Side-chain swaps in a minibinder against Stage III sporulation protein AH

The target was Stage III sporulation protein AH from Bacillales.

Target sequence: MLETYEKDVIGEDYRSLIEIASKKCDKFAFVKRKDMMADEKLAMKYFNEFVKDIKNSLIEMKEQSEWEVNKLLEATAYVCYYELNEQTKNFLQTKSNSLFGWIGSLPEDLILYSGDKVWLACNSHESYFFVNKELDNYEDLMKLLKNA

Starting minibinder sequence: GKPPFGSLEAQKARRLRLIAQDVRDIRAHAEKIDSLIRNGEEPSFEDFDELYMAIQYFIYDVKKYLRLL

Computed backbone of the complex, before any changes:
């Protein structure tokens, strides 16, 4: 069902991946880990500024200890869900140059959804992602990943 | 050879690589802060946050590694 990859997707390959995703996916998420913030108030201020251009596409922000690629030991994170549309596609394509680049000063772990199903989920810190082989545009994605 | 993804051997190896990277990140961010202070400059929130994050990844990765033992 799921297939795991350990090589980053960088540059034009990354932008192409997001382009492919935008045709089949309607939602994405990324995470702000509270245990990684020196001060939550200031860290969230910077995060809100970072996402200000996609604020109108925010579906929900949930505080939880687990998401598709991680389960925290003794902490929680804000998992932030956004509509995937032309504006947020451009945001994803311009704010990072790679799939594993979603970490550090950027929100962590990009997850792409098609309806209620995961299309692709990335663990940036641990340098892996997995894809759902059962989705319709899987062949286009596999062509990209094989050449990457 | 390379052990299968998700095996105990692979998990231990990955954790040790991450711990090594975390140590290097801590060193780099700490040196930046030390340099700023020595030069009479005030580190920014971002400078402190980056070091804090590197330390938290180190703690997380060490805990994950120890749970594999």

All structures and effects on binding described here were computed, and none was measured.

The first design carried Leu18→Ser + Lys64→Tyr. Leu18, in the binder's first helix, had rested against target His125 and Glu126, while Lys64, in the second, had grazed target Lys71 and Leu73. Predicted engagement of the target persisted essentially unchanged, and the starting design remained the incumbent. Ser18 and Tyr64 hydrogen-bonded to the target backbone at His125 and Lys71, respectively, perhaps offsetting the lost leucine packing.

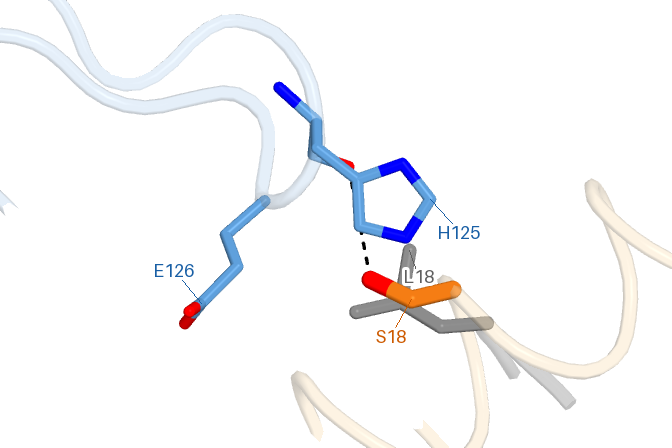
Leu18→Ser, with the old side chain in gray, the new one in orange and target His125 and Glu126 in blue. These views use one predicted model apiece and draw its polar contacts as dashes; the description keeps to bonds found in a majority of the models.

Tyr52→Gln + Tyr57→Arg replaced two second-helix aromatics. Tyr52 had covered target Met36, Met37 and Ala38; Tyr57 had met target Met36, Ile103 and His125 and hydrogen-bonded to Glu108. Against the incumbent, the pair was predicted to give a poorer binder. Arg57 formed a salt bridge with Glu108 but lay near target Arg33, where repulsion may have outweighed that gain.

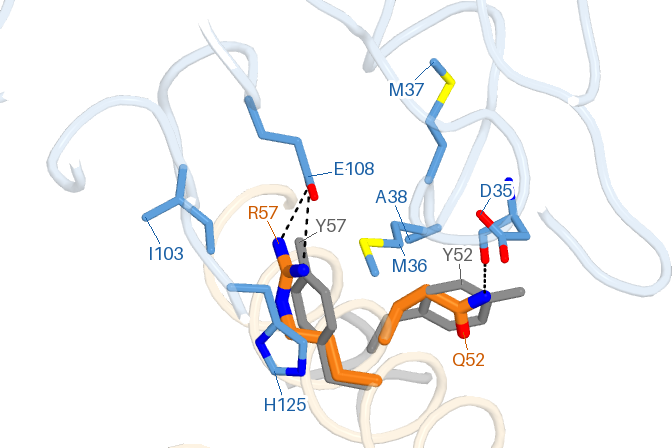
Tyr52→Gln + Tyr57→Arg with target Met36, Ala38, Ile103 and Glu108.

Tyr57→Glu + Tyr60→Trp also altered Tyr60, which had hydrogen-bonded to target Asn70 and leaned on Leu73. Once both swaps were introduced, modelled binding became weaker. Both tyrosine hydrogen bonds disappeared, and Glu57 sat close to target Glu108, probably an unfavorable meeting of acids.

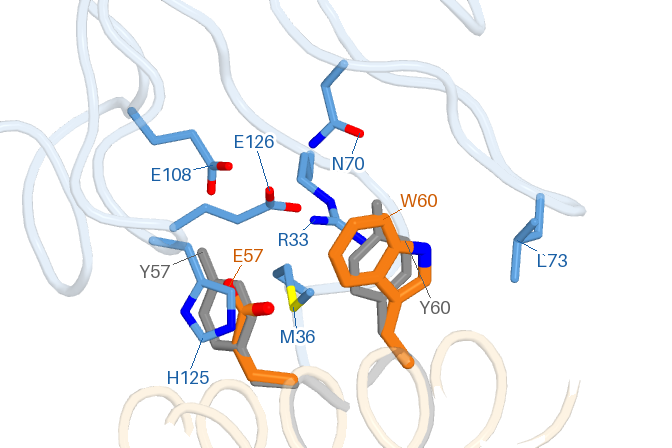
Tyr57→Glu + Tyr60→Trp with target Asn70, Leu73 and Glu108.

Glu46→Met + Tyr57→Gln put a neutral amide at position 57 and removed a second-helix glutamate that had hydrogen-bonded to target Tyr46. Computed engagement stayed about level, and the incumbent stood. Met46 lay against target Tyr46 and Ser105, while Gln57 hydrogen-bonded to target His125. An uncharged polar residue may be tolerable at 57, although Met46 could have masked a cost.

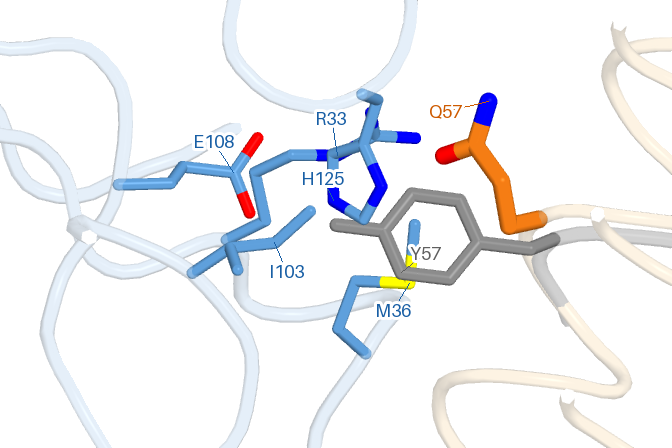
Tyr57→Gln with target Met36, Glu108 and His125.

Glu46→Asp + Met53→Ser shortened the same glutamate and a methionine that had touched target Met36 and Gly104. The result was predicted to bind much like the incumbent, which was retained. Asp46 had no stable partner and Ser53 only brushed Met36, suggesting that neither original side chain was essential here.

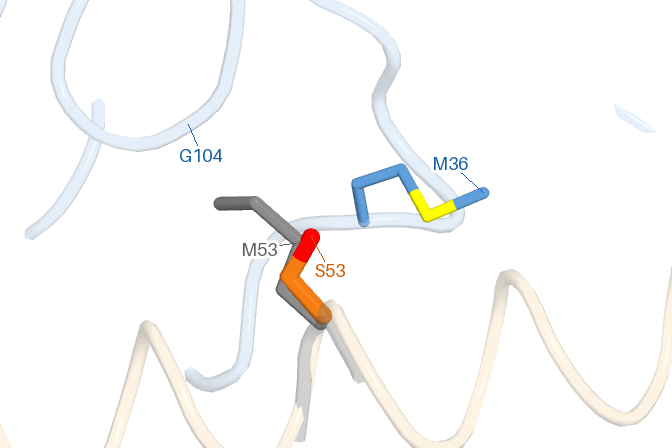
Met53→Ser with target Met36 and Gly104.

Asp49→Asn + Tyr52→His changed two second-helix residues facing one target loop, where Asp49 had hydrogen-bonded to the Ala38 backbone and Tyr52 had spanned Met36 to Ala38. With these swaps the design became a tighter binder in prediction and took over as incumbent. Asn49 bonded to the target backbone at Met36 and Ala38, and His52 at Asp35 and Met37, while preserving the ring's packing. Both side chains can donate and accept hydrogen bonds, which plausibly suited an exposed backbone, though their contributions were not separated.

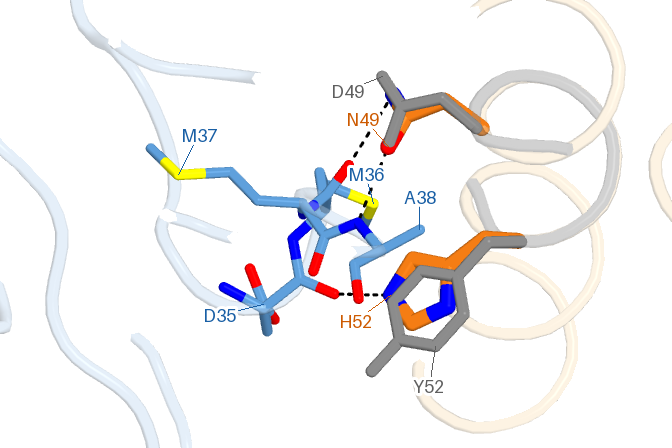
Asp49→Asn + Tyr52→His with target Asp35, Met36, Met37 and Ala38.

Arg15→Asn + Asn49→Val exchanged that loop-binding asparagine and a first-helix arginine salt-bridged to target Glu126. Predicted engagement waned. Neither replacement held a lasting contact, and binder His52 lost part of its grip on the loop. Valine's side chain cannot hydrogen-bond and asparagine lacks a charge, so either swap could have been responsible.

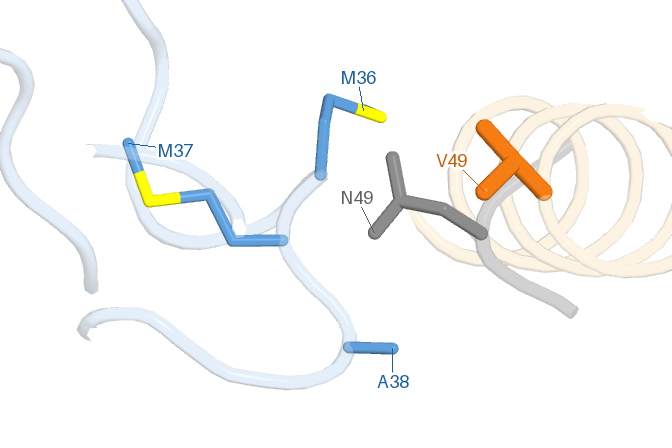
Asn49→Val with target Met36, Met37 and Ala38.

In Arg14→Trp + Phe45→Arg, the first-helix arginine had scarcely reached target Glu126, whereas the second-helix phenylalanine had sat on Leu42, Ala43 and Tyr46 of a target helix. The design was predicted to be a better binder than the incumbent and replaced it. Trp14 spread across target Glu6, Glu126 and Tyr128, while Arg45 kept only Leu42 and binder Asn49 lost its backbone bonds. The broad indole ring probably more than repaid those losses, although it was not tested alone.

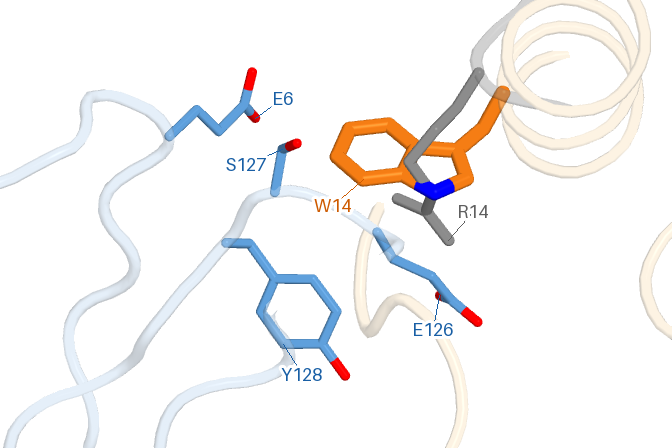
Arg14→Trp with target Glu6, Glu126 and Tyr128.

Leu18→Asn + Arg45→Val altered residues that had been touching target Glu126 and Leu42, respectively. Once they were swapped, the binder was expected to be much weaker. Asn18 and Val45 made only glancing contacts, so thinner packing from both helices may have contributed.

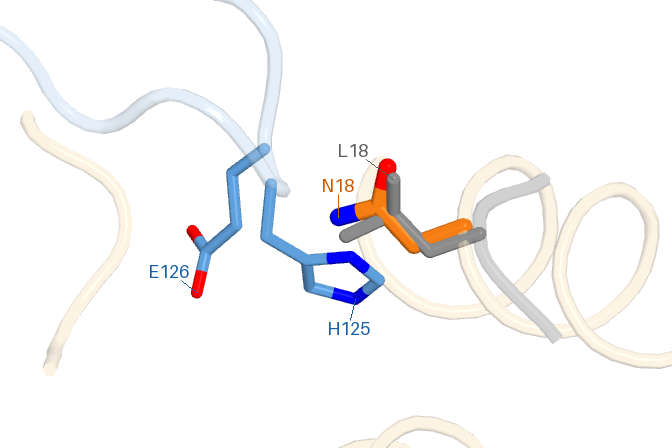
Leu18→Asn with target His125 and Glu126.

Phe5→Tyr + Leu18→Tyr enlarged the same leucine and a binder loop residue that had rested on target Thr4. Modelled engagement fell sharply. Tyr18 hydrogen-bonded to the target Glu126 backbone, but Tyr5 hardly reached Thr4, and binder Trp14 lost its packing against target Glu6 and Glu126. A larger ring one turn away may have displaced the tryptophan.

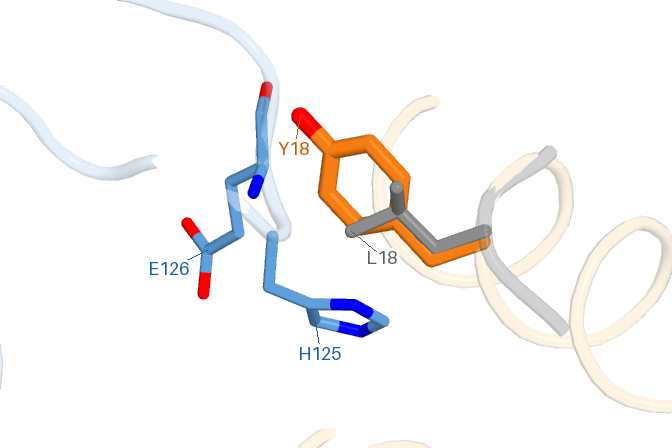
Leu18→Tyr with target His125 and Glu126.

Gln56→Gly + Tyr60→Glu replaced second-helix residues that had contacted target Met36 and Asn70, respectively. Relative to the incumbent, a poorer binder was predicted. Glu60 gained a salt bridge to target Arg33, but Gly56 gave up most of the Met36 contact and, being flexible, may also have loosened the helix.

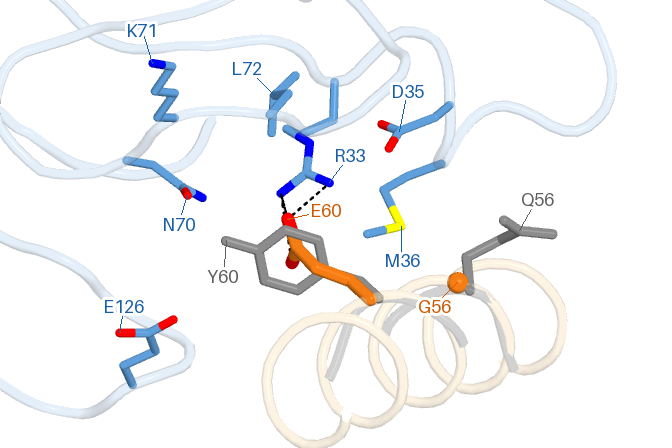
Gln56→Gly + Tyr60→Glu with target Arg33, Met36 and Asn70.

Pro3→Arg + Asp61→Pro changed a loop proline that had skimmed target Glu126 and Tyr128 and a second-helix aspartate hydrogen-bonded to target His125. With both in place, computed binding weakened. Arg3 formed a salt bridge with target Glu6, but binder Trp14 lost contact with Glu6 and Tyr128, and binder Arg15 lost its salt bridge. Arg3 may have competed with the tryptophan, and proline, which could not keep the His125 bond, may have strained the helix.

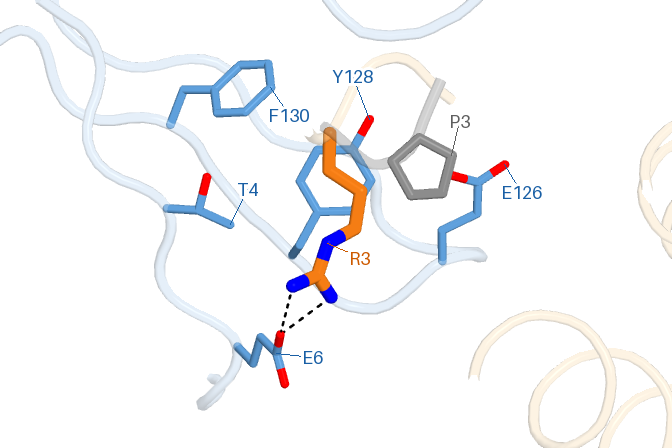
Pro3→Arg with target Glu6, Glu126 and Tyr128.

Gln56→Gly + Lys64→Asp removed the glutamine beside target Met36 and reversed the charge of Lys64, which in the incumbent bonded to the target Lys71 backbone and lay along Leu73. Predicted engagement dropped steeply. The binder could not be placed reliably, so no contacts were available to explain the result.

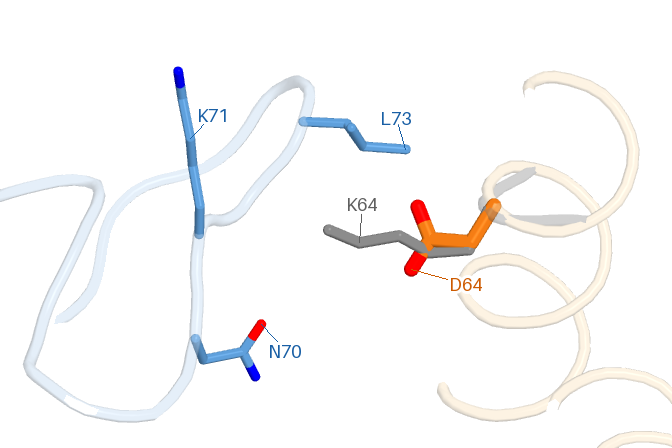
Lys64→Asp, laid onto the incumbent's pose, with target Asn70, Lys71 and Leu73.

Trp14→Gln + Lys64→Asp combined that charge reversal with removal of the ring covering target Glu6, Glu126 and Tyr128. The pair was predicted to leave a far poorer binder than the incumbent. The binder adopted a different pose, with Gln14 bonded to the target Ser124 backbone and Asp64 to target His125. One or both original residues probably helped fix its orientation.

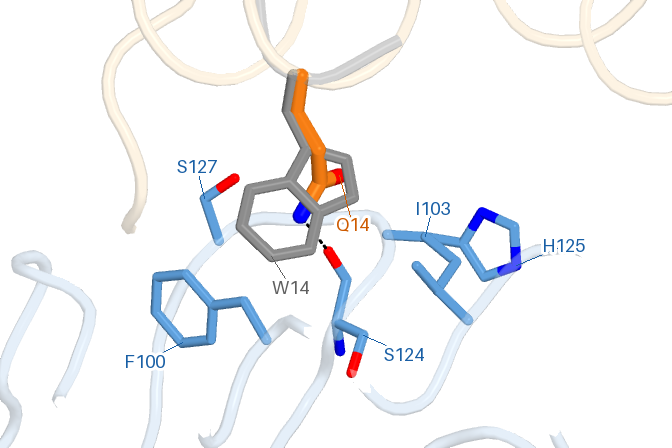
Trp14→Gln, with the incumbent laid onto the new pose, near target Ser124 and His125.

Trp14→Glu + Arg45→Phe replaced the same tryptophan and returned phenylalanine to where arginine had touched only target Leu42. Once these were introduced, predicted binding became weaker. Phe45 regained target Ala43 and Tyr46, and binder Asn49 recovered its backbone bonds, but Glu14 scarcely met target Glu126. Trading a large ring for an acid beside an acidic patch was the likelier cost.

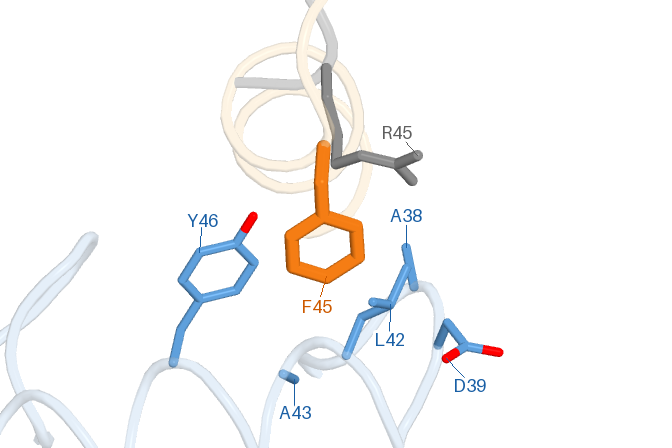
Arg45→Phe with target Leu42, Ala43 and Tyr46.

Tyr60→Glu + Lys64→Leu changed the residues hydrogen-bonded to Asn70 and the Lys71 backbone in one target loop. Computed engagement declined greatly. No dependable arrangement of the complex emerged, so the idea that losing both bonds released this loop remained conjecture.

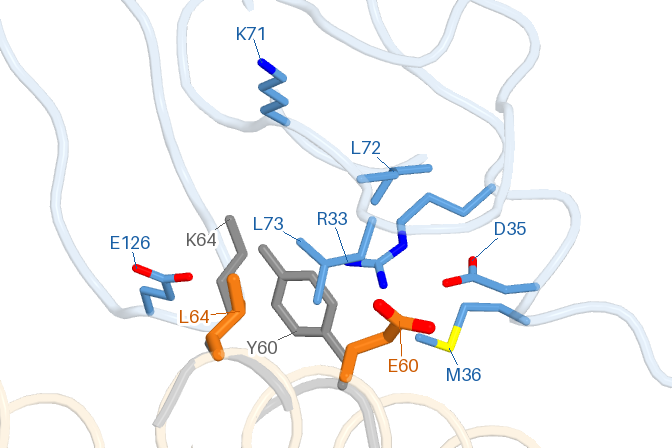
Tyr60→Glu + Lys64→Leu, laid onto the incumbent's pose, with target Arg33, Lys71 and Leu73.

Met53→Gln + Tyr57→Arg altered two neighbors of target Met36, the tyrosine also being bonded to target Glu108. Against the incumbent, a much poorer binder was expected. Gln53 kept target Gly104 but lost Met36, and Arg57 made no bond to Glu108. Added polarity and an unpaired charge probably suited this partly hydrophobic surface badly.

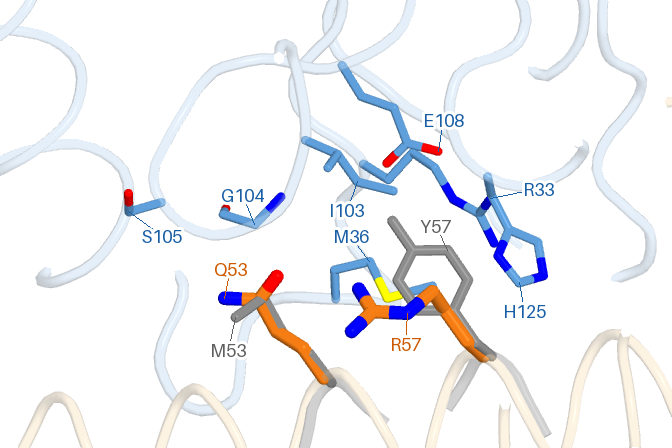
Met53→Gln + Tyr57→Arg with target Met36, Ile103, Gly104 and Glu108.

Tyr57→Leu + Arg67→Ala shortened that tyrosine and a second-helix arginine that had rested on target Leu73. With these swaps the modelled binder became far weaker. Leu57 reached neither target Ile103 nor Glu108, Ala67 had no stable contact, and binder His52 and Met53 slipped off target Met36. Hydrophobicity alone seemed insufficient at 57, although Ala67 may have shared the blame.

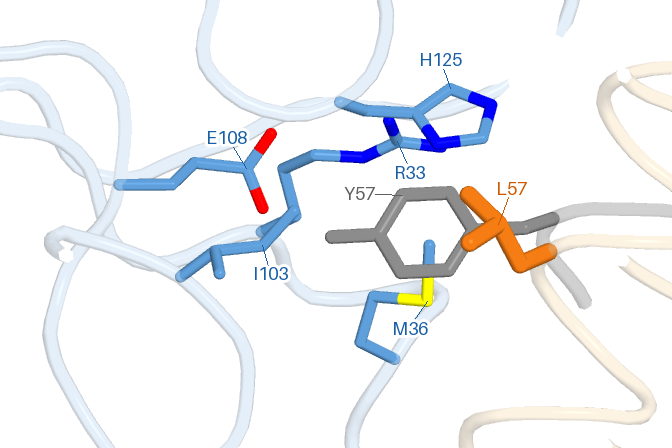
Tyr57→Leu with target Met36, Ile103 and Glu108.

Arg45→Phe + Tyr60→Glu replaced the arginine on target Leu42 and the tyrosine bonded to target Asn70. Predicted engagement intensified, and this design became the incumbent. Phe45 nestled against target Asp39, Leu42, Ala43 and Tyr46, and binder Asn49 and His52 regained bonds to the target backbone. Glu60 formed a salt bridge with target Arg33, despite lying near target Asp35 and Glu126. Since each swap had appeared in poorer designs, their value probably depended on keeping binder Trp14, Gln56 and Lys64.

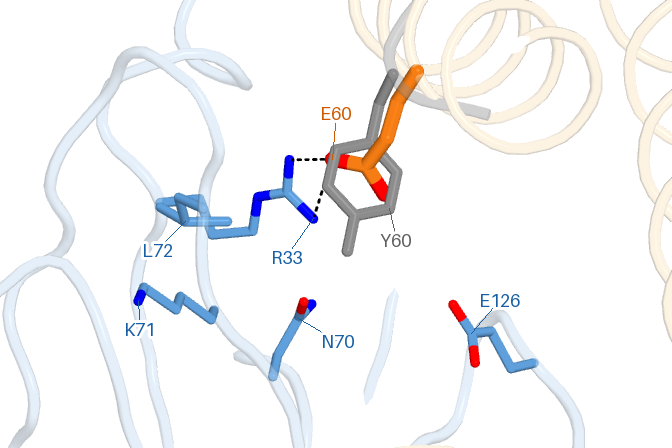
Tyr60→Glu with target Arg33, Asn70 and Glu126.

That design was the best overall and was predicted to bind far better than the start, through a confidently modelled interface. It carried Arg14→Trp + Asp49→Asn + Tyr52→His + Tyr60→Glu.

Final sequence: GKPPFGSLEAQKAWRLRLIAQDVRDIRAHAEKIDSLIRNGEEPSFEDFNELHMAIQYFIEDVKKYLRLL

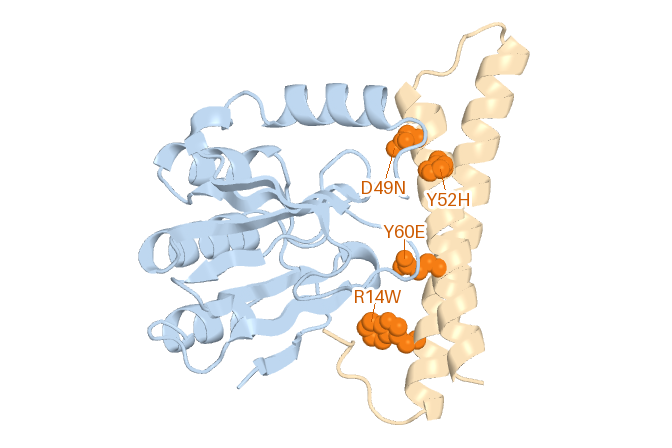
The final complex, with the target in pale blue, the binder in pale orange and side chains that differ from the start as orange spheres.

The predictions favored an interface carried mainly by the binder's second helix: phenylalanine at 45 against the target helix around Leu42, asparagine at 49 and histidine at 52 to hydrogen-bond with the target backbone from Asp35 to Ala38, and tyrosine at 57 to combine packing on target Met36 and Ile103 with a bond to Glu108. Glutamate at 60, facing target Arg33, was favored only alongside binder Phe45, Gln56 and Lys64. On the first helix, the preferred set was a broad aromatic at 14, arginine at 15 and leucine at 18, all around target Glu126.

Because swaps came in pairs, individual penalties remained inferences. With that limit, the predictions argued against a charge or leucine at 57, glycine at 56, proline at 61, valine at 45 or 49, aspartate or leucine at 64, asparagine or tyrosine at 18, and smaller polar replacements for Trp14.